# A nanobody against a UpxY antiterminator

A tyrosine in one of the target's loops lies where two loops of a nanobody meet, its ring touched by a phenylalanine from one and a proline from the other. The target is a UpxY family transcription antiterminator from unclassified Bacteroidales, possibly a single domain of that protein. All structures and binding effects here are model predictions, and experiments might show something different.

Target sequence: MPLQLTDPSPEGLRWYALKVFYNRVVHVKALFEHEGIQTYVPVHTVEQLDTGRLVYVEKQLIPSLMFVRCEQKWLVDFKQRHNEDFMYYADPERKTPGPIRDEEMRSFILVTSAEAGRNVKYFGADAPEYHTGDRVRVIDGIYKGAEGYIKRIKKDRKLIVAVTGVAVVAVSYIHPEFLEKI

Starting nanobody: QVQLVESGGGLVQAGGSLRLSCAASGRTSILFVMGWFRQAPGKERESVAAINLITGSTHYADSVKGRFTISRDNSKNTVYLQMNSLKPEDTAVYYCAASTGPRLLLSERYVYWGQGTQVTVSS

This is the structural model for those sequences.
Amino acid sequence: MPLQLTDPSPEGLRWYALKVFYNRVVHVKALFEHEGIQTYVPVHTVEQLDTGRLVYVEKQLIPSLMFVRCEQKWLVDFKQRHNEDFMYYADPERKTPGPIRDEEMRSFILVTSAEAGRNVKYFGADAPEYHTGDRVRVIDGIYKGAEGYIKRIKKDRKLIVAVTGVAVVAVSYIHPEFLEKI
Amino acid sequence: QVQLVESGGGLVQAGGSLRLSCAASGRTSILFVMGWFRQAPGKERESVAAINLITGSTHYADSVKGRFTISRDNSKNTVYLQMNSLKPEDTAVYYCAASTGPRLLLSERYVYWGQGTQVTVSS
């Protein structure tokens, strides 16, 4: 999509993906937020027995993964000061942090944050090929505005939303009438 | 850290319109969601409308759908509530609120609150 047809990103700010060491996502999130950096950690709600009672807790949807929106040079410098806490996903051809396309990140946040229930399934780095499906935009419902690919996985048609090289999720139970081919 | 200042409240005749504004200042780069709540005398505070500043997703209370529109100014940290076809039942103090998380509906997640602006709709 041309930048003029969507909300433009502020000059110099991009989303970057991080792998956080030692299950320290809460700590690392706080470090970034103290510096005024926007973060995102995908979570889902799970049922958990607590002394024989059913309770609902939030757990990370994708282990060790978080996202930050910042200037690339700033992230490189910050990472050097926090070498033991996290690493960033690098550009495949460079050692620098790999910027995430704004539309990919927007769609990913939209689908992974939309509900406490479990219509969203995470695939690891070995996710199925998804580019063979039709490219679509969601025009109605709780995922309105998301873009992704329609692909059949087992018996079900799924909306696939991805951050390239980082994460792939599948969204179930999308009415065909809510989808517009693009 | 983050300060929210509402404006645009006042007295209006039923059927009229008002536009509320909420300006955020301070460390606004950490904000994920902004929204509007209202509280009428003797009633609990209720959600009116909310917008995710990253995705653009919106939510509206059933009582205001089709009449109220939440929007934002991309070049400023300001959100607006356009209130059309106002009814006496819309009379309340309207509060702007903001969250650092992505969820629109949970009032417990809103950590920054404005002082409120009175909206009065006369019959």

Residues are numbered sequentially along each chain, without an antibody numbering scheme. The tyrosine is target Y40, and its nanobody partners are F32 in CDR1 and P102 in CDR3. CDR1 also hydrogen-bonds to the target backbone at E33, H34 and G36. CDR2 rests against target Q38, I109 and L110, while two CDR3 arginines form salt bridges with target E58. Each mutant is made from, and compared with, the working design, meaning the best so far.

## CDR2 and the neighboring CDR1

The first mutant changes I to F at position 54, in CDR2, and is predicted to bind more tightly. The isoleucine lies against target Q38, whereas the phenylalanine reaches target W15 and the helix residues D102, M105, R106 and I109. Nanobody F32 also gains contact with W15. A broad, nonpolar ring probably suits this surface of aromatic and aliphatic groups. This mutant becomes the working design.

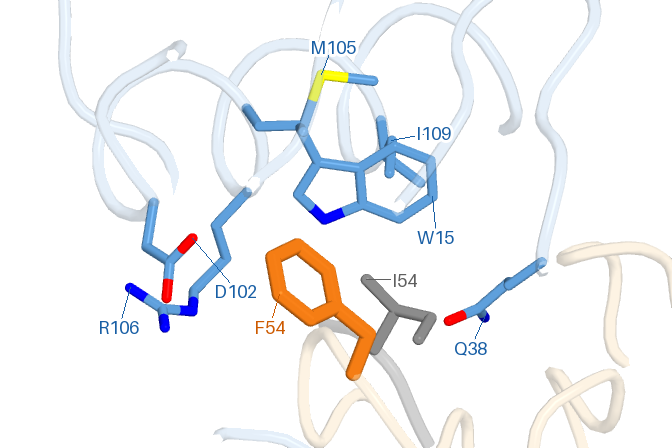
I to F at position 54, with the old side chain gray, the new one orange and target residues W15, Q38, D102, M105, R106 and I109 blue. Dashes in these pictures mark polar contacts in a single prediction; the text goes by what most predictions agree on, which may be fewer bonds.

Changing R to H at position 27, in CDR1, leaves predicted binding about the same. The arginine hydrogen-bonds to the backbone of target E33 and H34, while the shorter histidine rests on G36. Nanobody S29 loses its hydrogen bond, and I30 gains contact with target E33, which may partly compensate. The working design keeps R27.

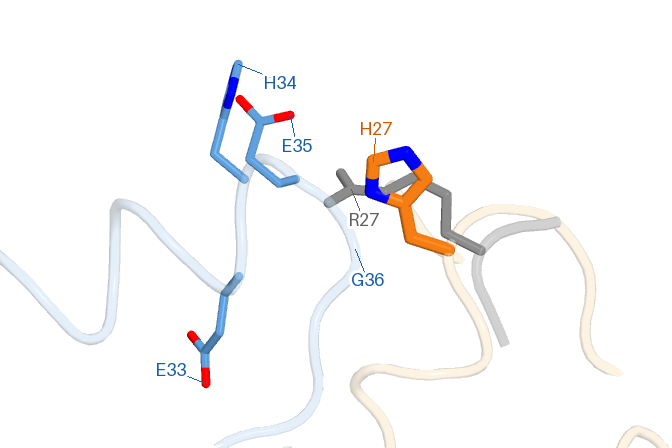
R to H at position 27, with target E33, H34, E35 and G36.

With F to L at position 54, the nanobody is predicted to bind much more weakly. Leucine touches target W15 and Q38 but gives up the ring's contacts along the helix, and the binding pose shifts. New contacts from nanobody T100 to target K29 and E33 apparently cannot compensate. Hydrophobicity alone seems insufficient here, and F54 stays.

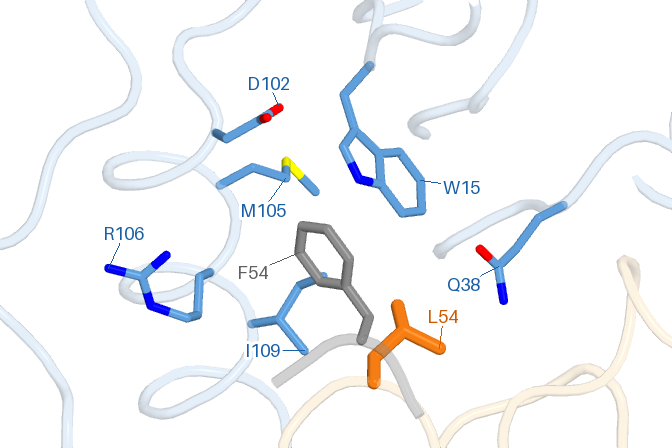
F to L at position 54, with target W15, Q38, D102, M105, R106 and I109.

## Around the target's Y40

The predicted effect of P to Q at position 102, in CDR3, is strongly negative. Proline sits against target Y40 and S113. Glutamine keeps Y40 and adds a hydrogen bond to the backbone of target V41, but it loses S113 and the pose moves. Proline's compact ring, which also restrains the backbone, may matter more than an extra polar bond. The change is dropped.

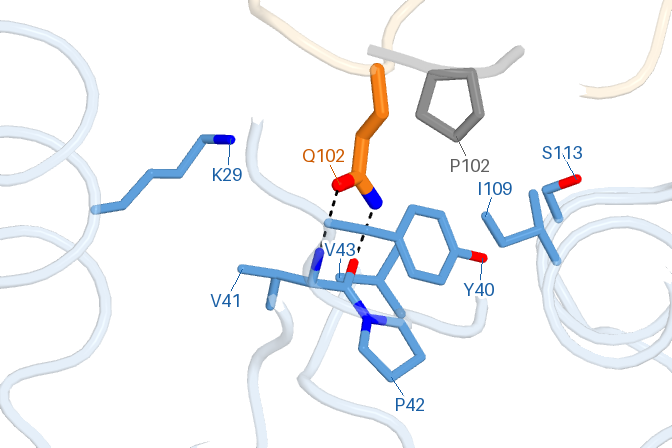
P to Q at position 102, with target residues including Y40, V41 and S113.

A mutant combining R to I at position 27, F to I at position 32 and P to G at position 102 is far less likely to bind, by the model. It has no reliable placement on the target, so its contacts cannot be read. It removes R27's hydrogen-bonding group and both rings that meet target Y40, but no one loss can be singled out. None of these changes is kept.

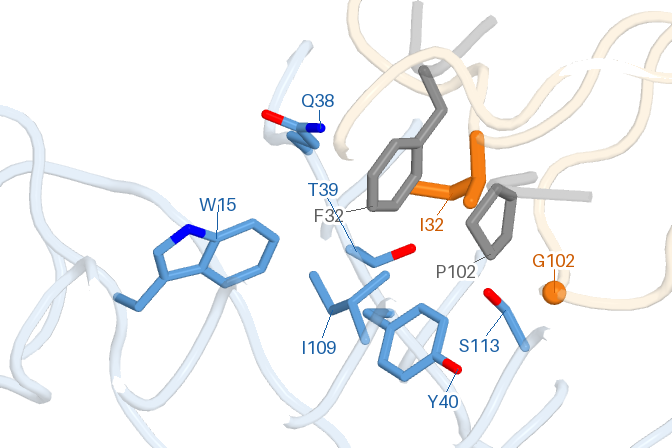
F to I at position 32 and P to G at position 102, with target residues including W15, Q38, Y40 and S113.

## CDR1 beside G36 and Q38

L to I at position 31 has a positive predicted effect and enters the working design. Both side chains only graze target Q38, so the contacts do not explain the gain. Isoleucine branches closer to the backbone and might influence the loop's shape.

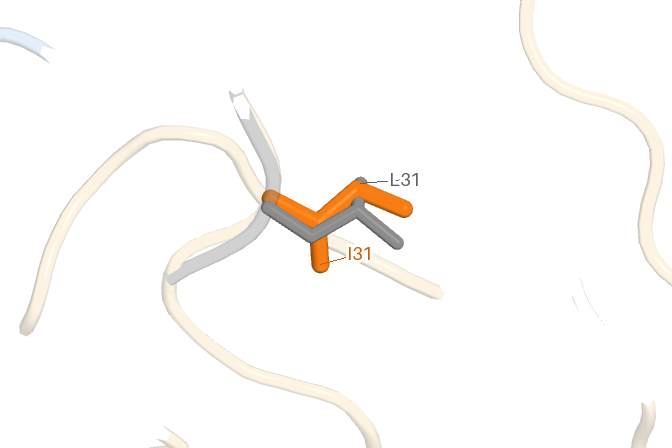
L to I at position 31, with no target residue close enough to be drawn.

Next door, I to F at position 30 gives a mutant predicted to bind far more weakly. Either residue lies on target G36, but with phenylalanine, nanobody R27 loses its hydrogen bond to the backbone of target H34. The bulkier ring may disturb the fit of CDR1 while finding no new partner. I30 is retained.

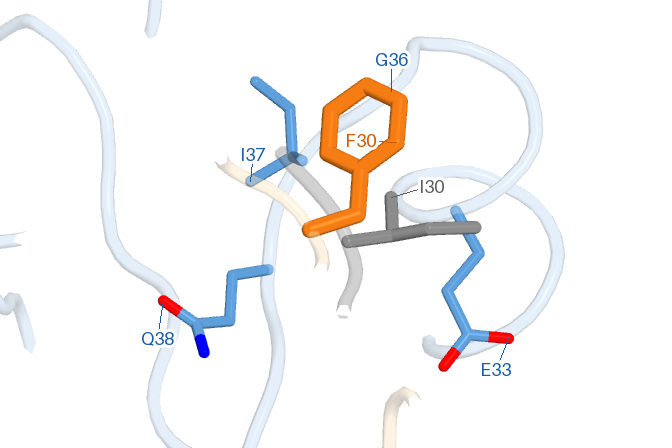
I to F at position 30, with target E33, G36, I37 and Q38.

## Across the three loops

Three changes come together next: F to Y at position 54, L to I at position 106 and R to H at position 109. The predicted effect is sharply negative. Tyrosine hydrogen-bonds to target W15 but loses R69, D102 and M105, all touched by phenylalanine in the working design. In CDR3, position 106 remains peripheral, and histidine gives up the salt bridge to target E58. This mutant cannot separate those effects, and it is discarded.

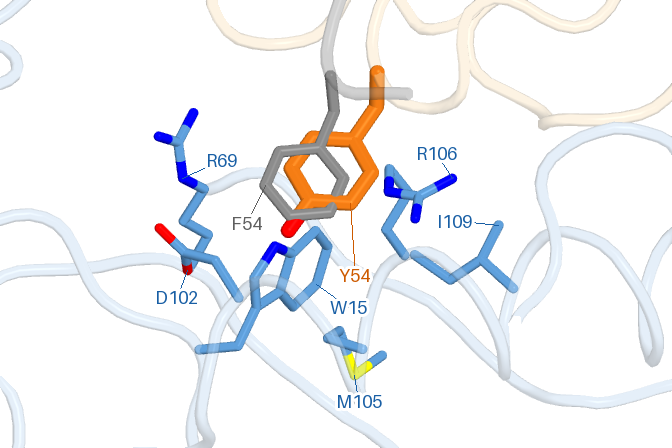
F to Y at position 54, with target W15, R69, D102, M105, R106 and I109.

By the model, the nanobody is also much less likely to bind with S to H at position 29, S to D at position 57 and R to M at position 109. No dependable pose emerges. In the working design, S29 hydrogen-bonds to the backbone of target G36, S57 skims target L110, and R109 pairs with target E58. Added bulk or altered charge could each be responsible, and all three changes are set aside.

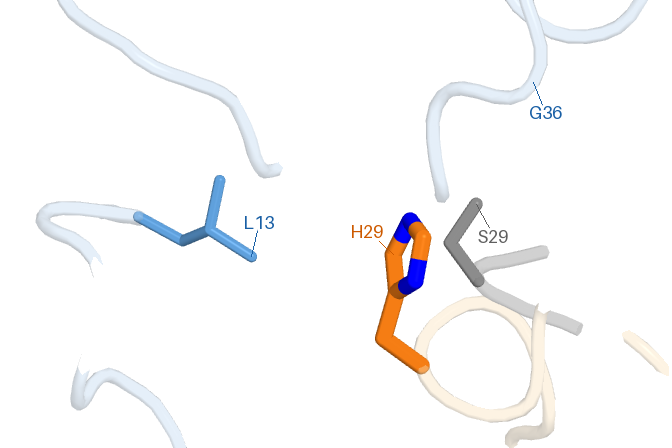
S to H at position 29, with target L13 and G36.

I to V at position 31 makes no appreciable difference to predicted binding. Like isoleucine, valine scarcely reaches target Q38. Both branch at the beta carbon, consistent with shape mattering more than length here. I31 remains.

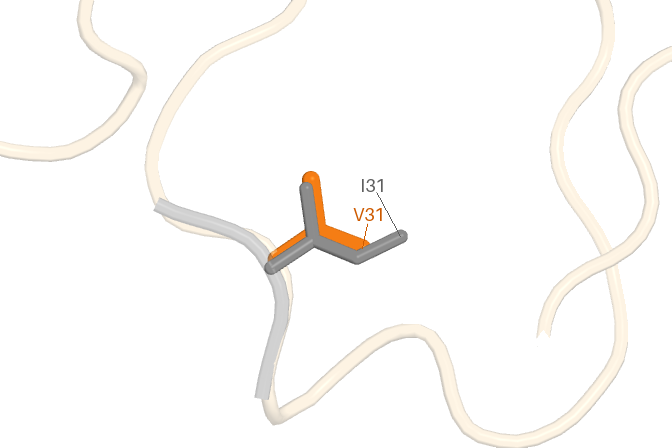
I to V at position 31, with no target residue near enough to be shown.

Together, S to R at position 29, T to E at position 55 and P to L at position 102 have a large negative predicted effect, and the model cannot place the mutant with confidence. Nanobody T55 normally lies against target R106, I109 and L110, a largely nonpolar patch where a carboxylate could be costly. The other two changes also enlarge contact residues, so the cause is unresolved. The working design is unchanged.

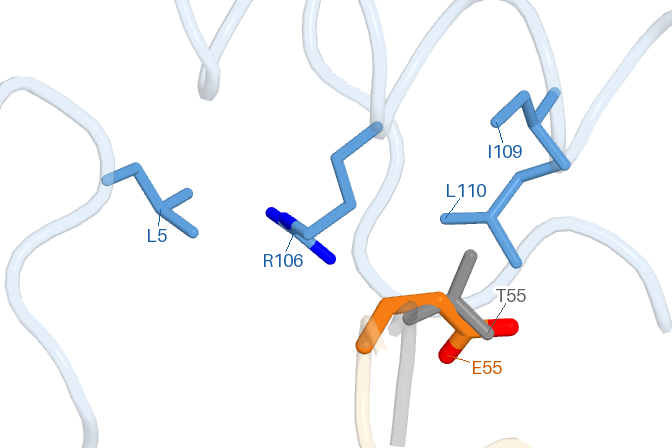
T to E at position 55, with target L5, R106, I109 and L110.

## The acidic E58 and the W15 surface

Predicted binding holds roughly steady with R to K at position 109. Lysine keeps the positive charge but makes only glancing contact with target E58, while nanobody R103 trades a backbone hydrogen bond at target S113 for contact with A116. The salt bridge from position 109 therefore seems dispensable, at least while R103 is present. The arginine stays.

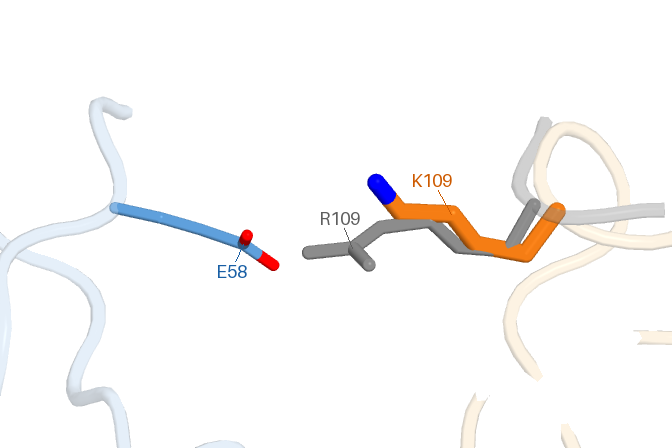
R to K at position 109, with target E58.

Made alone, F to Y at position 54 is predicted to weaken binding greatly. Again the hydrogen bond to target W15 comes with lost contacts to R69, D102 and M105. The added hydroxyl probably displaces the ring or is costly to bury. This change could by itself account for the poor showing of the earlier triple mutant that contains it. F54 is kept.

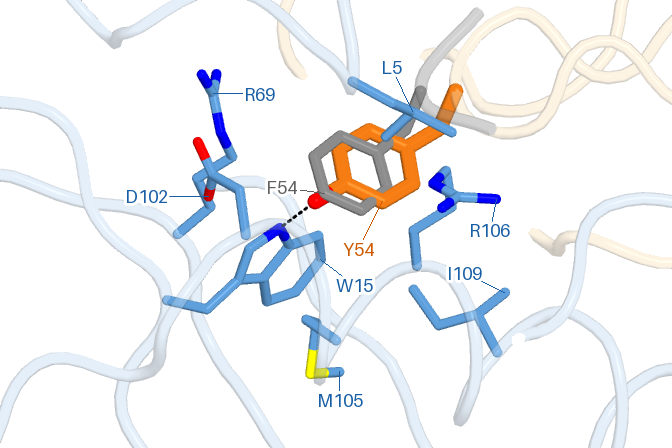
F to Y at position 54 alone, with target residues including W15, R69, D102 and M105.

## Along the target helix and its margins

The mutant with N to Q at position 52, R to H at position 103 and L to R at position 105 is predicted to bind more tightly. In CDR2, the longer glutamine hydrogen-bonds to target S113, where asparagine has no steady partner. In CDR3, histidine replaces a salt bridge to target E58 with a hydrogen bond and gives up S113, while the new arginine just brushes target E115. Nanobody R109 also packs against E58, and the backbone of I31 bonds to target Q38, although F32 loses target W15. The polar partners may be better matched overall, but no single change can take the credit. All three join the working design.

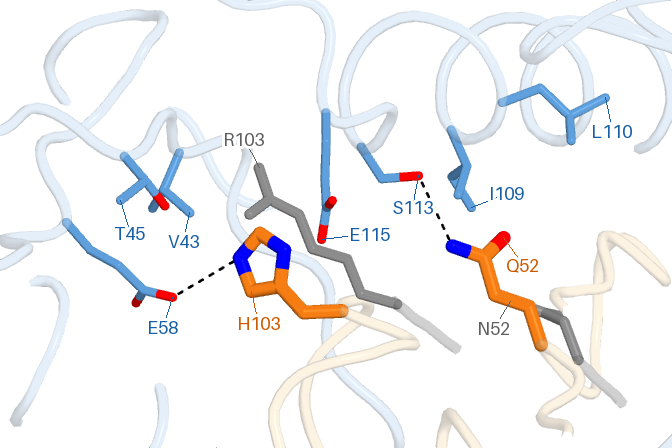
R to H at position 103 and N to Q at position 52, with target residues including E58, S113 and E115.

L to T at position 53, in CDR2, is about neutral in the prediction. A faint contact with target L5 gives way to an equally faint one with Q38, suggesting that this side chain contributes little. L53 is left in place.

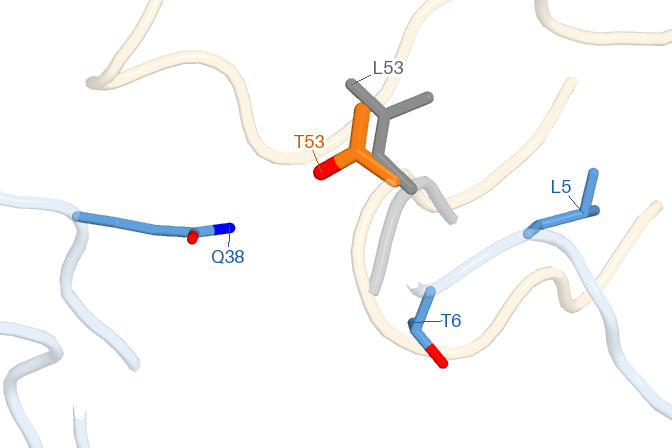
L to T at position 53, with target L5, T6 and Q38.

With P to L at position 102, binding is predicted to be much weaker. Leucine touches target Y40 but not S113, and nanobody R109 loses its packing against target E58. As with glutamine, the replacement may fail to hold CDR3 in the shape that proline supports. Proline stays.

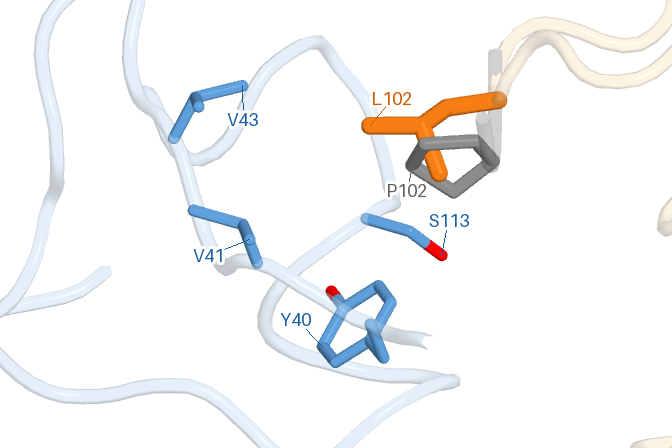
P to L at position 102, with target Y40, V41, V43 and S113.

Combining F to H at position 54, T to R at position 55 and S to R at position 57 makes binding far less likely, by the model, and yields no trustworthy pose. The changes put a smaller, polar ring and two long cations where CDR2 meets target M105, R106, I109 and L110. Lost nonpolar packing, crowding and repulsion from R106 are all plausible causes. The mutant is not adopted.

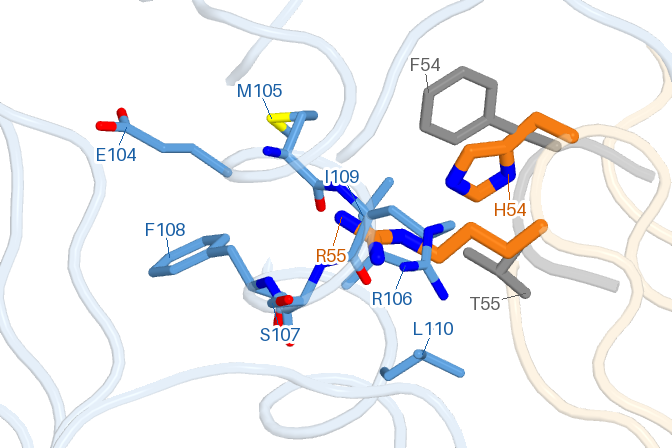
F to H at position 54 and T to R at position 55, laid onto the working design's pose, with target residues including M105, R106, I109 and L110.

## The interface as a whole

The best design carries I to F at position 54, L to I at position 31, N to Q at position 52, R to H at position 103 and L to R at position 105. It is predicted to bind far more tightly than the starting nanobody, with a confidently modelled interface.

Final nanobody: QVQLVESGGGLVQAGGSLRLSCAASGRTSIIFVMGWFRQAPGKERESVAAIQLFTGSTHYADSVKGRFTISRDNSKNTVYLQMNSLKPEDTAVYYCAASTGPHLRLSERYVYWGQGTQVTVSS

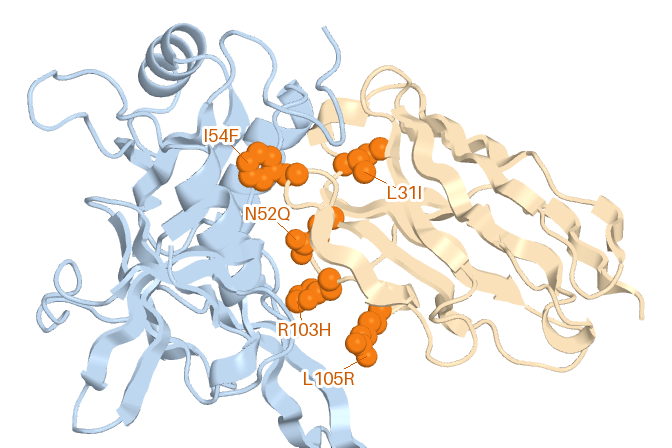
The final complex, with the target pale blue, the nanobody pale orange and the side chains that differ from the start as orange spheres.

The predictions favor a nonpolar core: phenylalanine at nanobody position 54 against target W15 and the adjacent helix, and proline at 102 against target Y40 and S113. F32 and T55 complete this packing, though neither is tested alone. In CDR1, the model prefers isoleucine to phenylalanine at 30 and a beta-branched residue at 31, with R27 and S29 bonding to the target backbone.

Around this core, the predictions favor Q52, H103 and R105 as a set, with hydrogen-bond partners for target S113 and E58. Histidine at 27, threonine at 53 and lysine at 109 are tolerated. The changes to avoid are an aliphatic or hydroxyl-bearing side chain at 54, a longer and more flexible one at 102, extra bulk at 30 and, less certainly, new charges at 55 and 57.